Biochemist: Which surface of the target does the binder cover?

Structural biologist: A patch where a strand runs alongside a helix, on a phosphoribulokinase/uridine kinase domain-containing protein from a Bacteroidota bacterium. All structures and outcomes here are computed, and none has been checked by experiment.

Biochemist: The target sequence is: MIIGIGGVSRAGKTSLAKKIMEYFPGKKKVILHQDDYINAGFDIPQINNRIDWEVPESIDFPRLKYDFKWLSENVDIVILEGIFAFFDEEINKMYDKKIFVDIGYKDFINRKLMDKRWGYEPLWYIYHIWDNYQKHREDILKMDDIFINDENNPKTETQIKDFLLH

The 71-residue minibinder, our first parent sequence, is: MSEEEDAEEFISQLPPRLRRFAKKAVKKGYLNDAAEFIDVLVNDGGFGSATAVREYRKLMEFVEEKKRARQ

Predicted complex (target, then binder):
């Protein structure tokens, strides 16, 4: 089974991936984190003298596709999670199940502000992340057979489990 | 001339931290279990998934090549 999990930075994609692993006891399972497949900084566009991590050019899709395909042939369950999980059409055709972790503006801002224990993302960049998420979200909501996850829904875990196991 | 002996040859050439955790995975019997081997590298070793997948893939390619060369 090949599972894709998309969503904005801090939406809870990694936490959801880890929880899903618990639904398949006895299966050989791997999480592939898209953020581990970054391009060299000189290949990534800049915005205001900062590397723009919010564009698809930040991701080494050729290497990601190779490893994703190899894993899909060598384990029972592969979960690919990332901001651009649904950007590449070849990868999209490989998914058996697609989940999008949707998050509201208030919750997003609060999570980004609370994660600043080290004090490091300027507010304009946080807004840039949100703006790119909204553009990407429009395309995702048009996709067939995608489960839209709302973390504020108390039935979310049961609904995801039913979606994956049916 | 076991797969584990071939694996030790490849692993001996890895950087020290990768070598430590790859040896741990082999000792646990995970050489032919991609999910468990990668889990040792990621969760015990703290390596990124890209690094763990790549190094395990290279290891298994080496082992398979050595195995075919003897047949």
């Amino acid at each position: 089974m090949i599972i894709g999990i998309g969503g904005v930075s801090r939406a809870g994609k990694t936490s959801l991936a880890k929880k899903i692993m618990e639904y398949f006891p006895g299966k050989k399972k791997v999480i592939l984190h898209q953020d581990d497949y970054i391009n060299a900084g000189f290949d990534i566009p800049q915005i205001n003298n900062r590397i723009d991590w919010e564009v698809p050019e930040s991701i080494d899709f050729p290497r990601l596709k190779y490893d994703f395909k190899w894993l899909s042939e060598n384990v029972d369950i592969v979960i690919l999670e990332g901001i651009f999980a649904f950007f590449d059409e070849e990868i999209n055709k490989m998914y058996d199940k697609k989940i999008f972790v949707d998050i509201g503006y208030k919750d997003f801002i609060n999570r980004k502000l609370m994660d600043k224990r080290w004090g490091y993302e300027p507010l304009w960049y946080i807004y840039h992340i949100w703006d790119n998420y909204q553009k990407h979200r429009e395309d995702i909501l048009k996709m067939d057979d995608i489960f839209i996850n709302d973390e504020n829904n108390p039935k979310t875990e049961t609904q995801i489990k039913d979606f994956l196991l049916h | 001339m076991s797969e584990e002996e071939d694996a030790e040859e490849f692993i001996s050439q890895l950087p020290p931290r990768l070598r430590r955790f790859a040896k741990k995975a082999v000792k646990k019997g995970y050489l032919n279990d991609a999910a468990e081997f990668i889990d040792v590298l990621v969760n015990d070793g703290g390596f990124g998934s890209a690094t763990a997948v790549r190094e395990y893939r290279k290891l298994m390619e080496f082992v398979e090549e050595k195995k075919r060369a003897r047949q």

What does A50R do to the binder?

Structural biologist: A50, in helix 4, rests against target D36 and Y37. The substitution is predicted to leave binding about the same. Arginine keeps those contacts and forms a salt bridge with target D60, but also lies against the positive R63, which may cancel the gain. The parent sequence stays.

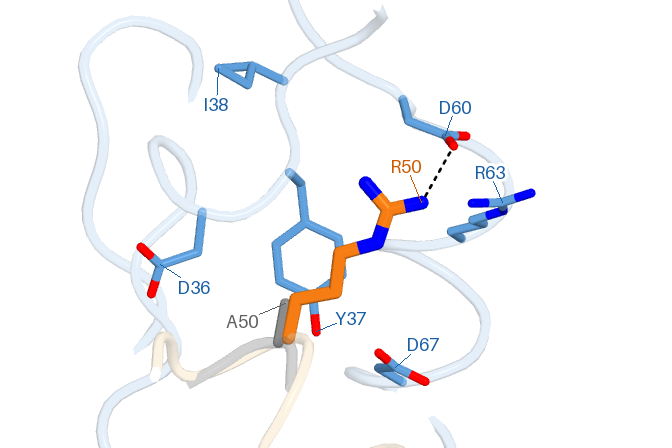
A50R near target D36, Y37, D60 and R63, with the old side chain gray, the new one orange and target residues blue. Each close-up shows one of several predicted models, with close polar atoms joined by dashes; the description keeps to bonds found in a majority of the models.

Biochemist: And S49V+T51N?

Structural biologist: In helix 4, S49 touches target L32 and hydrogen-bonds to D36 and the H33 backbone, while T51 has no steady partner. This mutant is expected to be a weaker binder. It has no reliable pose. Losing the serine hydroxyl is a plausible cause, though the substitutions can't be separated.

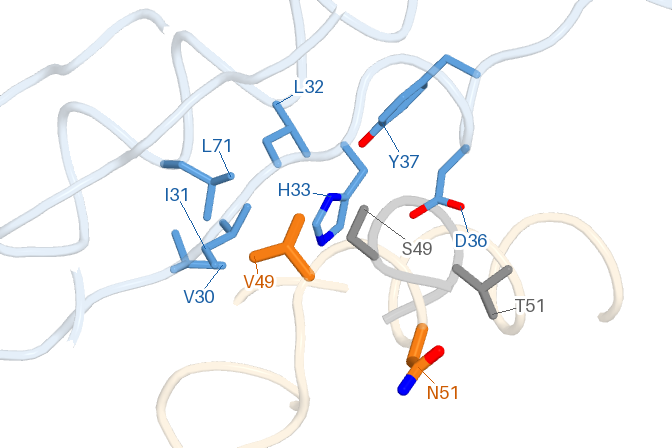
S49V+T51N with target L32, H33 and D36.

Biochemist: What about A34L+V53N?

Structural biologist: A34, in helix 3, grazes target N74 and V75; V53, in helix 4, packs against D67 and L71. The pair is predicted to weaken binding. Placement becomes uncertain, perhaps because polar asparagine suits the target's leucine poorly, or because position 34 lacks room.

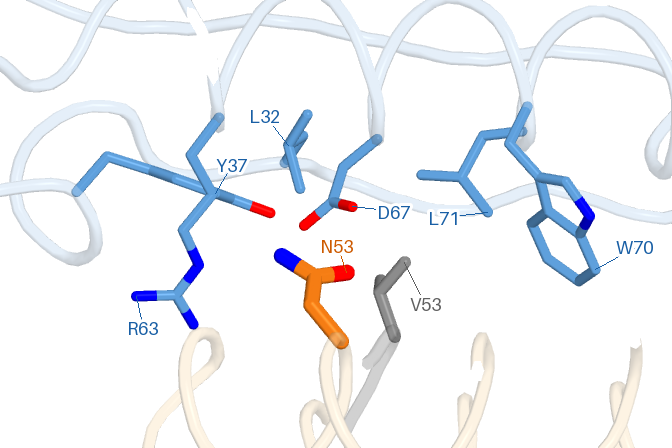
V53N, laid onto the parent's pose, with target L32, D67 and L71.

Biochemist: R54E+R57T?

Structural biologist: Both are in helix 4: R54 sits near the like-charged target R63, and R57 lies on Y66 and W70. Together they are expected to reduce affinity. No dependable pose emerges; threonine may be too short to cover those rings.

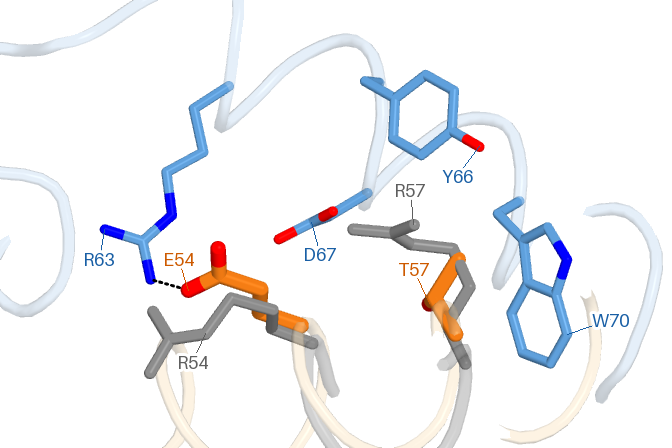
R54E+R57T with target R63, Y66 and W70.

Biochemist: How does N32H+R54S fare?

Structural biologist: Binder N32 is a loop residue without steady contacts, and R54 still faces target R63. The mutant is expected to be a much stronger binder, and becomes the parent sequence. S54 hydrogen-bonds to target R63 and D67, while binder H32 finds no steady partner. Binder D33 gains a salt bridge to target K28, V53 reaches target L32, and M60 meets target W70. Replacing repulsion with hydrogen bonds probably helps, although R54S is never tried alone.

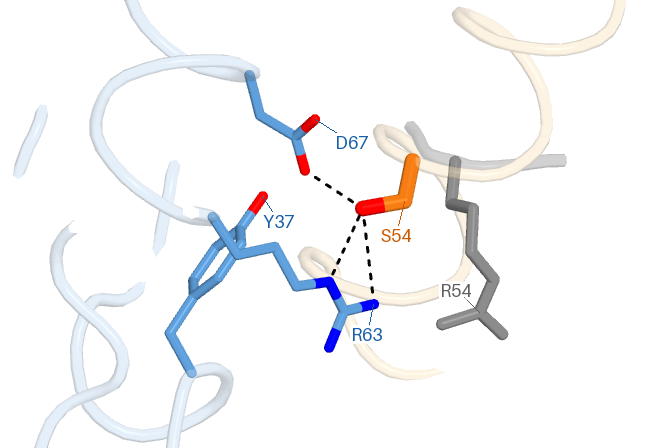
R54S with target Y37, R63 and D67.

Biochemist: Then S49V+S54E?

Structural biologist: S49 hydrogen-bonds to target H33 and D36, and S54 to R63 and D67. Replacing both is predicted to weaken binding greatly. V49 touches target L32 but keeps only its backbone bond to D36. E54 forms a salt bridge with R63, yet binder V53, M60 and E61 lose contacts with target L32, W70 and Y66, respectively. The new charge pair apparently can't replace the serines' bonds.

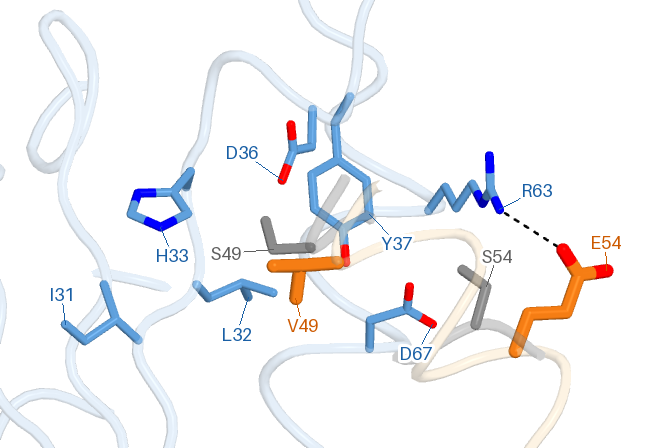
S49V+S54E with target H33, D36, R63 and D67.

Biochemist: What happens with A50V?

Structural biologist: Besides touching target D36 and Y37, A50 now bonds to R63 through its backbone. Valine is expected to reduce affinity sharply. The pose is unresolved. Since arginine is tolerated in the earlier parent, I suspect branching next to the backbone more than size itself.

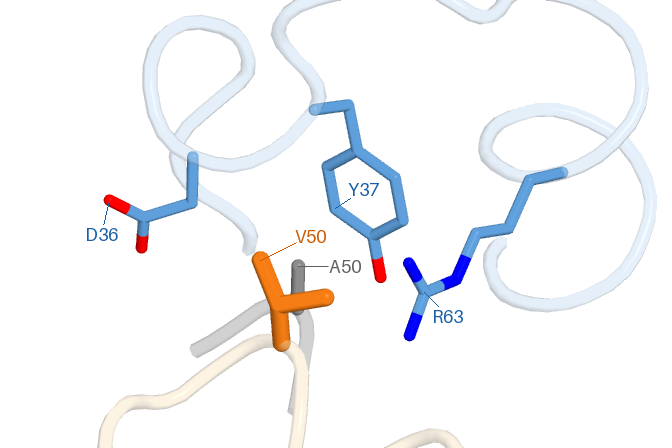
A50V with target D36, Y37 and R63.

Biochemist: And T51F?

Structural biologist: T51 only brushes target R63. This mutant is expected to be a far weaker binder. It finds no convincing pose, which so slight a contact doesn't explain.

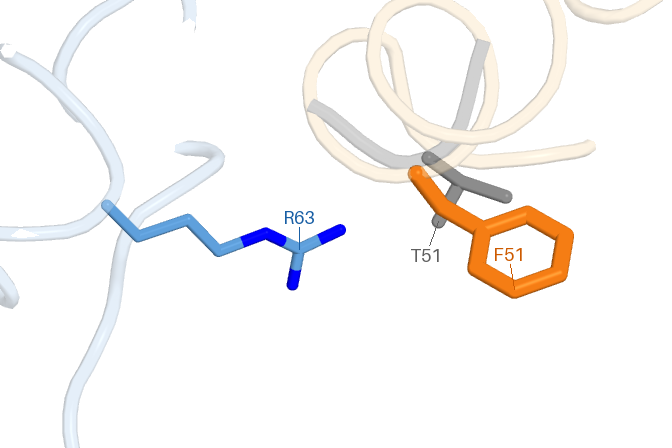
T51F with target R63.

Biochemist: M60R?

Structural biologist: Binder M60, in helix 4, leans on target W70. The substitution is predicted to strengthen binding, so it joins the parent sequence. Arginine touches the same ring, so contacts alone don't explain the gain, though a positive charge can interact favorably with tryptophan.

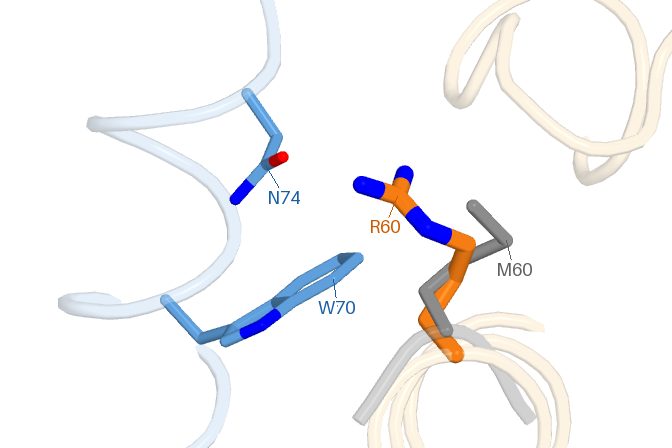
M60R with target W70 and N74.

Biochemist: What does A50I give?

Structural biologist: A50 still sits against target D36, Y37 and R63. Isoleucine is predicted to weaken binding severely. No trustworthy pose remains. It branches as valine does, which supports the idea of crowding near the backbone.

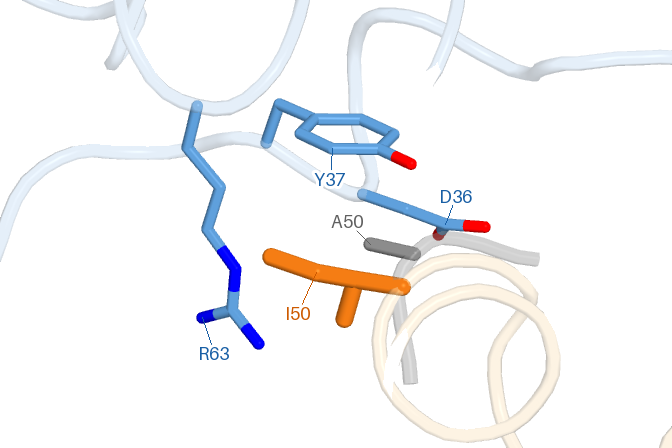
A50I with target D36, Y37 and R63.

Biochemist: And V53I?

Structural biologist: V53 nestles among target L32, D67 and L71. The added carbon is expected to reduce affinity substantially. I53 keeps D67 and L71 but loses L32. Binder S49 also loses target L32 and its bond to H33, and A34 leaves target N74. The larger side chain may wedge the binder away from the strand.

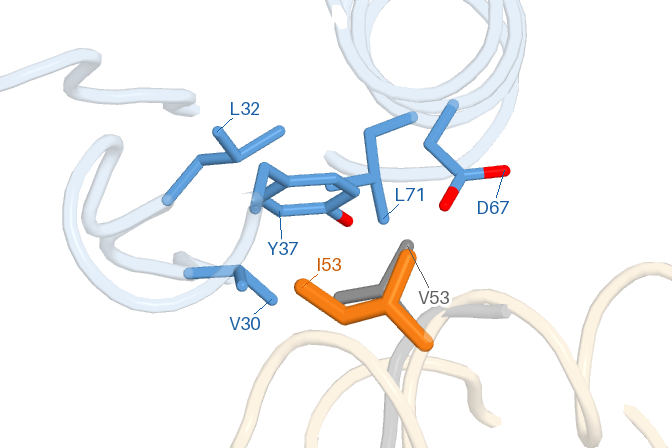
V53I with target L32, D67 and L71.

Biochemist: What about V53I+S54E?

Structural biologist: The valine contacts target L32, D67 and L71, and the serine bonds to R63 and D67. A much weaker binder is expected. Its placement is uncertain. V53I is costly alone, so the glutamate's share is unclear, but it provides no rescue.

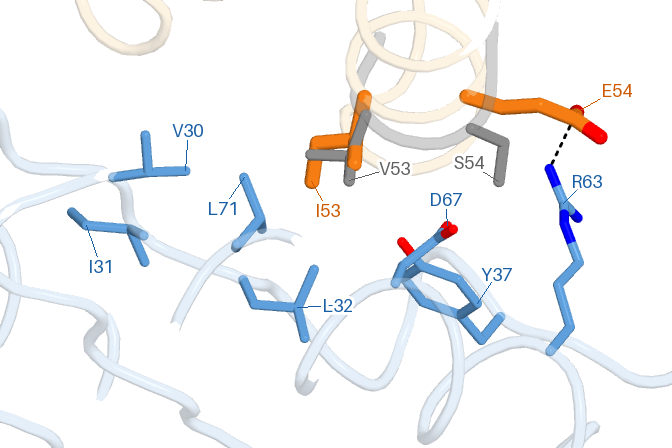
V53I+S54E with target L32, R63, D67 and L71.

Biochemist: R57M+E61A?

Structural biologist: R57 covers target Y66 and W70 and now forms a salt bridge with D67; E61, further along helix 4, hydrogen-bonds to Y66. These substitutions are predicted to weaken binding markedly. The model settles on no clear pose, plausibly because neither new side chain can make those polar interactions.

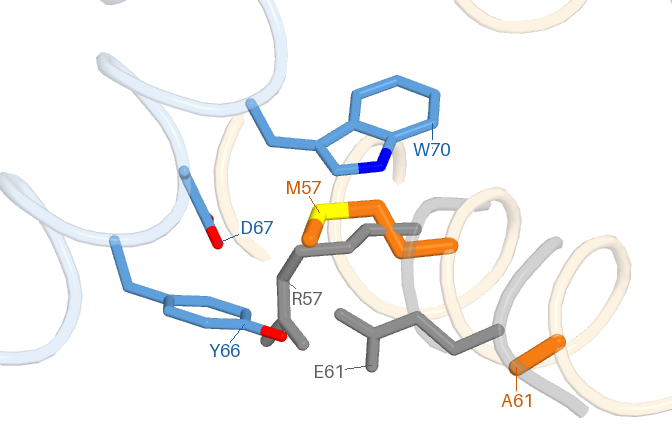
R57M+E61A with target Y66, D67 and W70.

Biochemist: How about A50I+E61W?

Structural biologist: A50 lies against target D36 and Y37, and E61 bonds to Y66. Affinity is expected to be greatly reduced. There is no reliable pose, as with A50I alone, so we learn little about tryptophan.

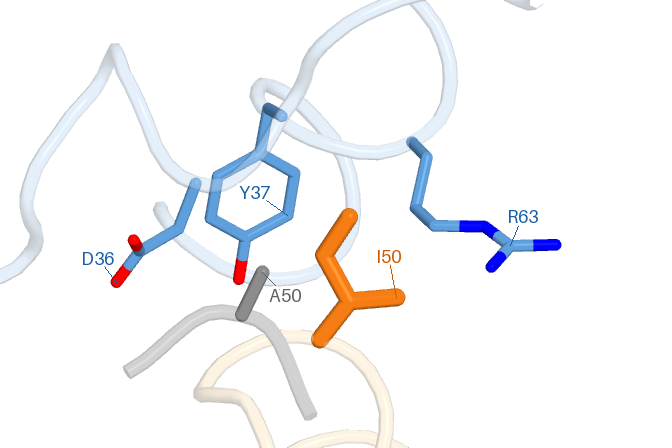
A50I with target D36, Y37 and R63.

Biochemist: And R57K?

Structural biologist: R57 pairs with target D67 while lying across Y66 and W70. Lysine is predicted to weaken binding considerably. It keeps all those interactions, but contacts shift elsewhere. Binder I38 loses target V30, V53 loses L32, A34 trades N74 for W70, and S49 packs against D36. Arginine's flat guanidinium group may set the binder's position in a way charge alone cannot.

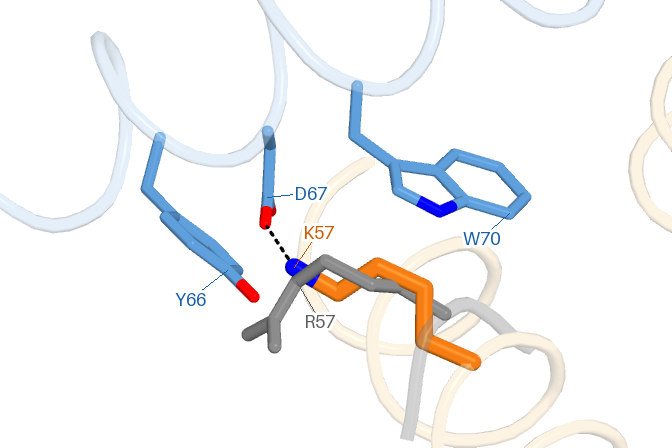
R57K with target Y66, D67 and W70.

Biochemist: What does G48S+Y56M do?

Structural biologist: G48, in the loop before helix 4, hardly reaches target D36, and Y56 rests on W70. The mutant is expected to be a stronger binder, and becomes the parent sequence. S48 packs against D36, M56 keeps W70, and binder A34 moves from target N74 to W70. Serine may fill a gap, or flexible methionine may fit the ring better; neither is tried alone.

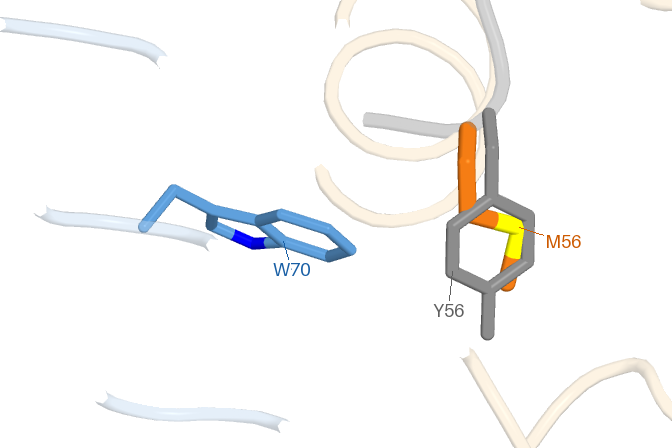
Y56M with target W70.

Biochemist: And S49H+E61L?

Structural biologist: S49 touches target L32 and bonds to H33 and D36, while E61 bonds to Y66. The pair is expected to reduce affinity steeply. H49 leans on target H33 and keeps the backbone bond to D36, but the serine's other contacts vanish, and L61 has no steady partner. Lost hydrogen bonds at either position could be responsible.

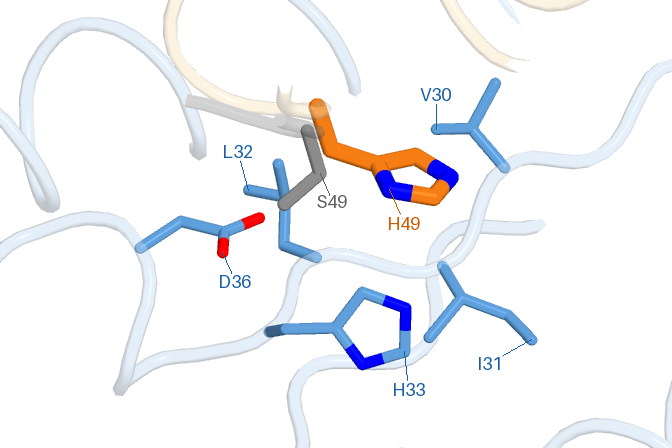
S49H with target L32, H33 and D36.

Biochemist: Which design comes out best overall?

Structural biologist: The one carrying N32H+G48S+R54S+Y56M+M60R, which has a confidently modelled interface and is expected to be a much stronger binder than the start. Its sequence is: MSEEEDAEEFISQLPPRLRRFAKKAVKKGYLHDAAEFIDVLVNDGGFSSATAVSEMRKLREFVEEKKRARQ

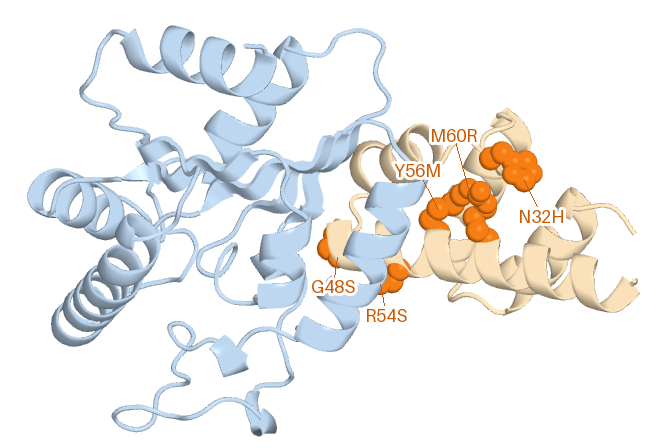
The final complex, with the target pale blue, the binder pale orange and side chains that differ from the start as orange spheres.

Biochemist: So what does this target want from a binder?

Structural biologist: The predictions favor a close fit along helix 4, with small residues at its start: S49 bonding to target H33 and D36, A50 against Y37, V53 between L32 and L71, and S54 bonding to R63 and D67. Further along, they favor long side chains. M56, R57 and R60 surround target W70, with R57 also pairing with D67, R60 bonding to N74, and E61 to Y66. At the edges, binder S48 meets target D36, D33 pairs with K28, and I38 touches V30.

They disfavor valine or isoleucine at binder position 50, phenylalanine at 51, isoleucine at 53 and lysine at 57. Mutants that replace S49 or E61, or put glutamate at 54, are also predicted to weaken binding, though each carries a second substitution.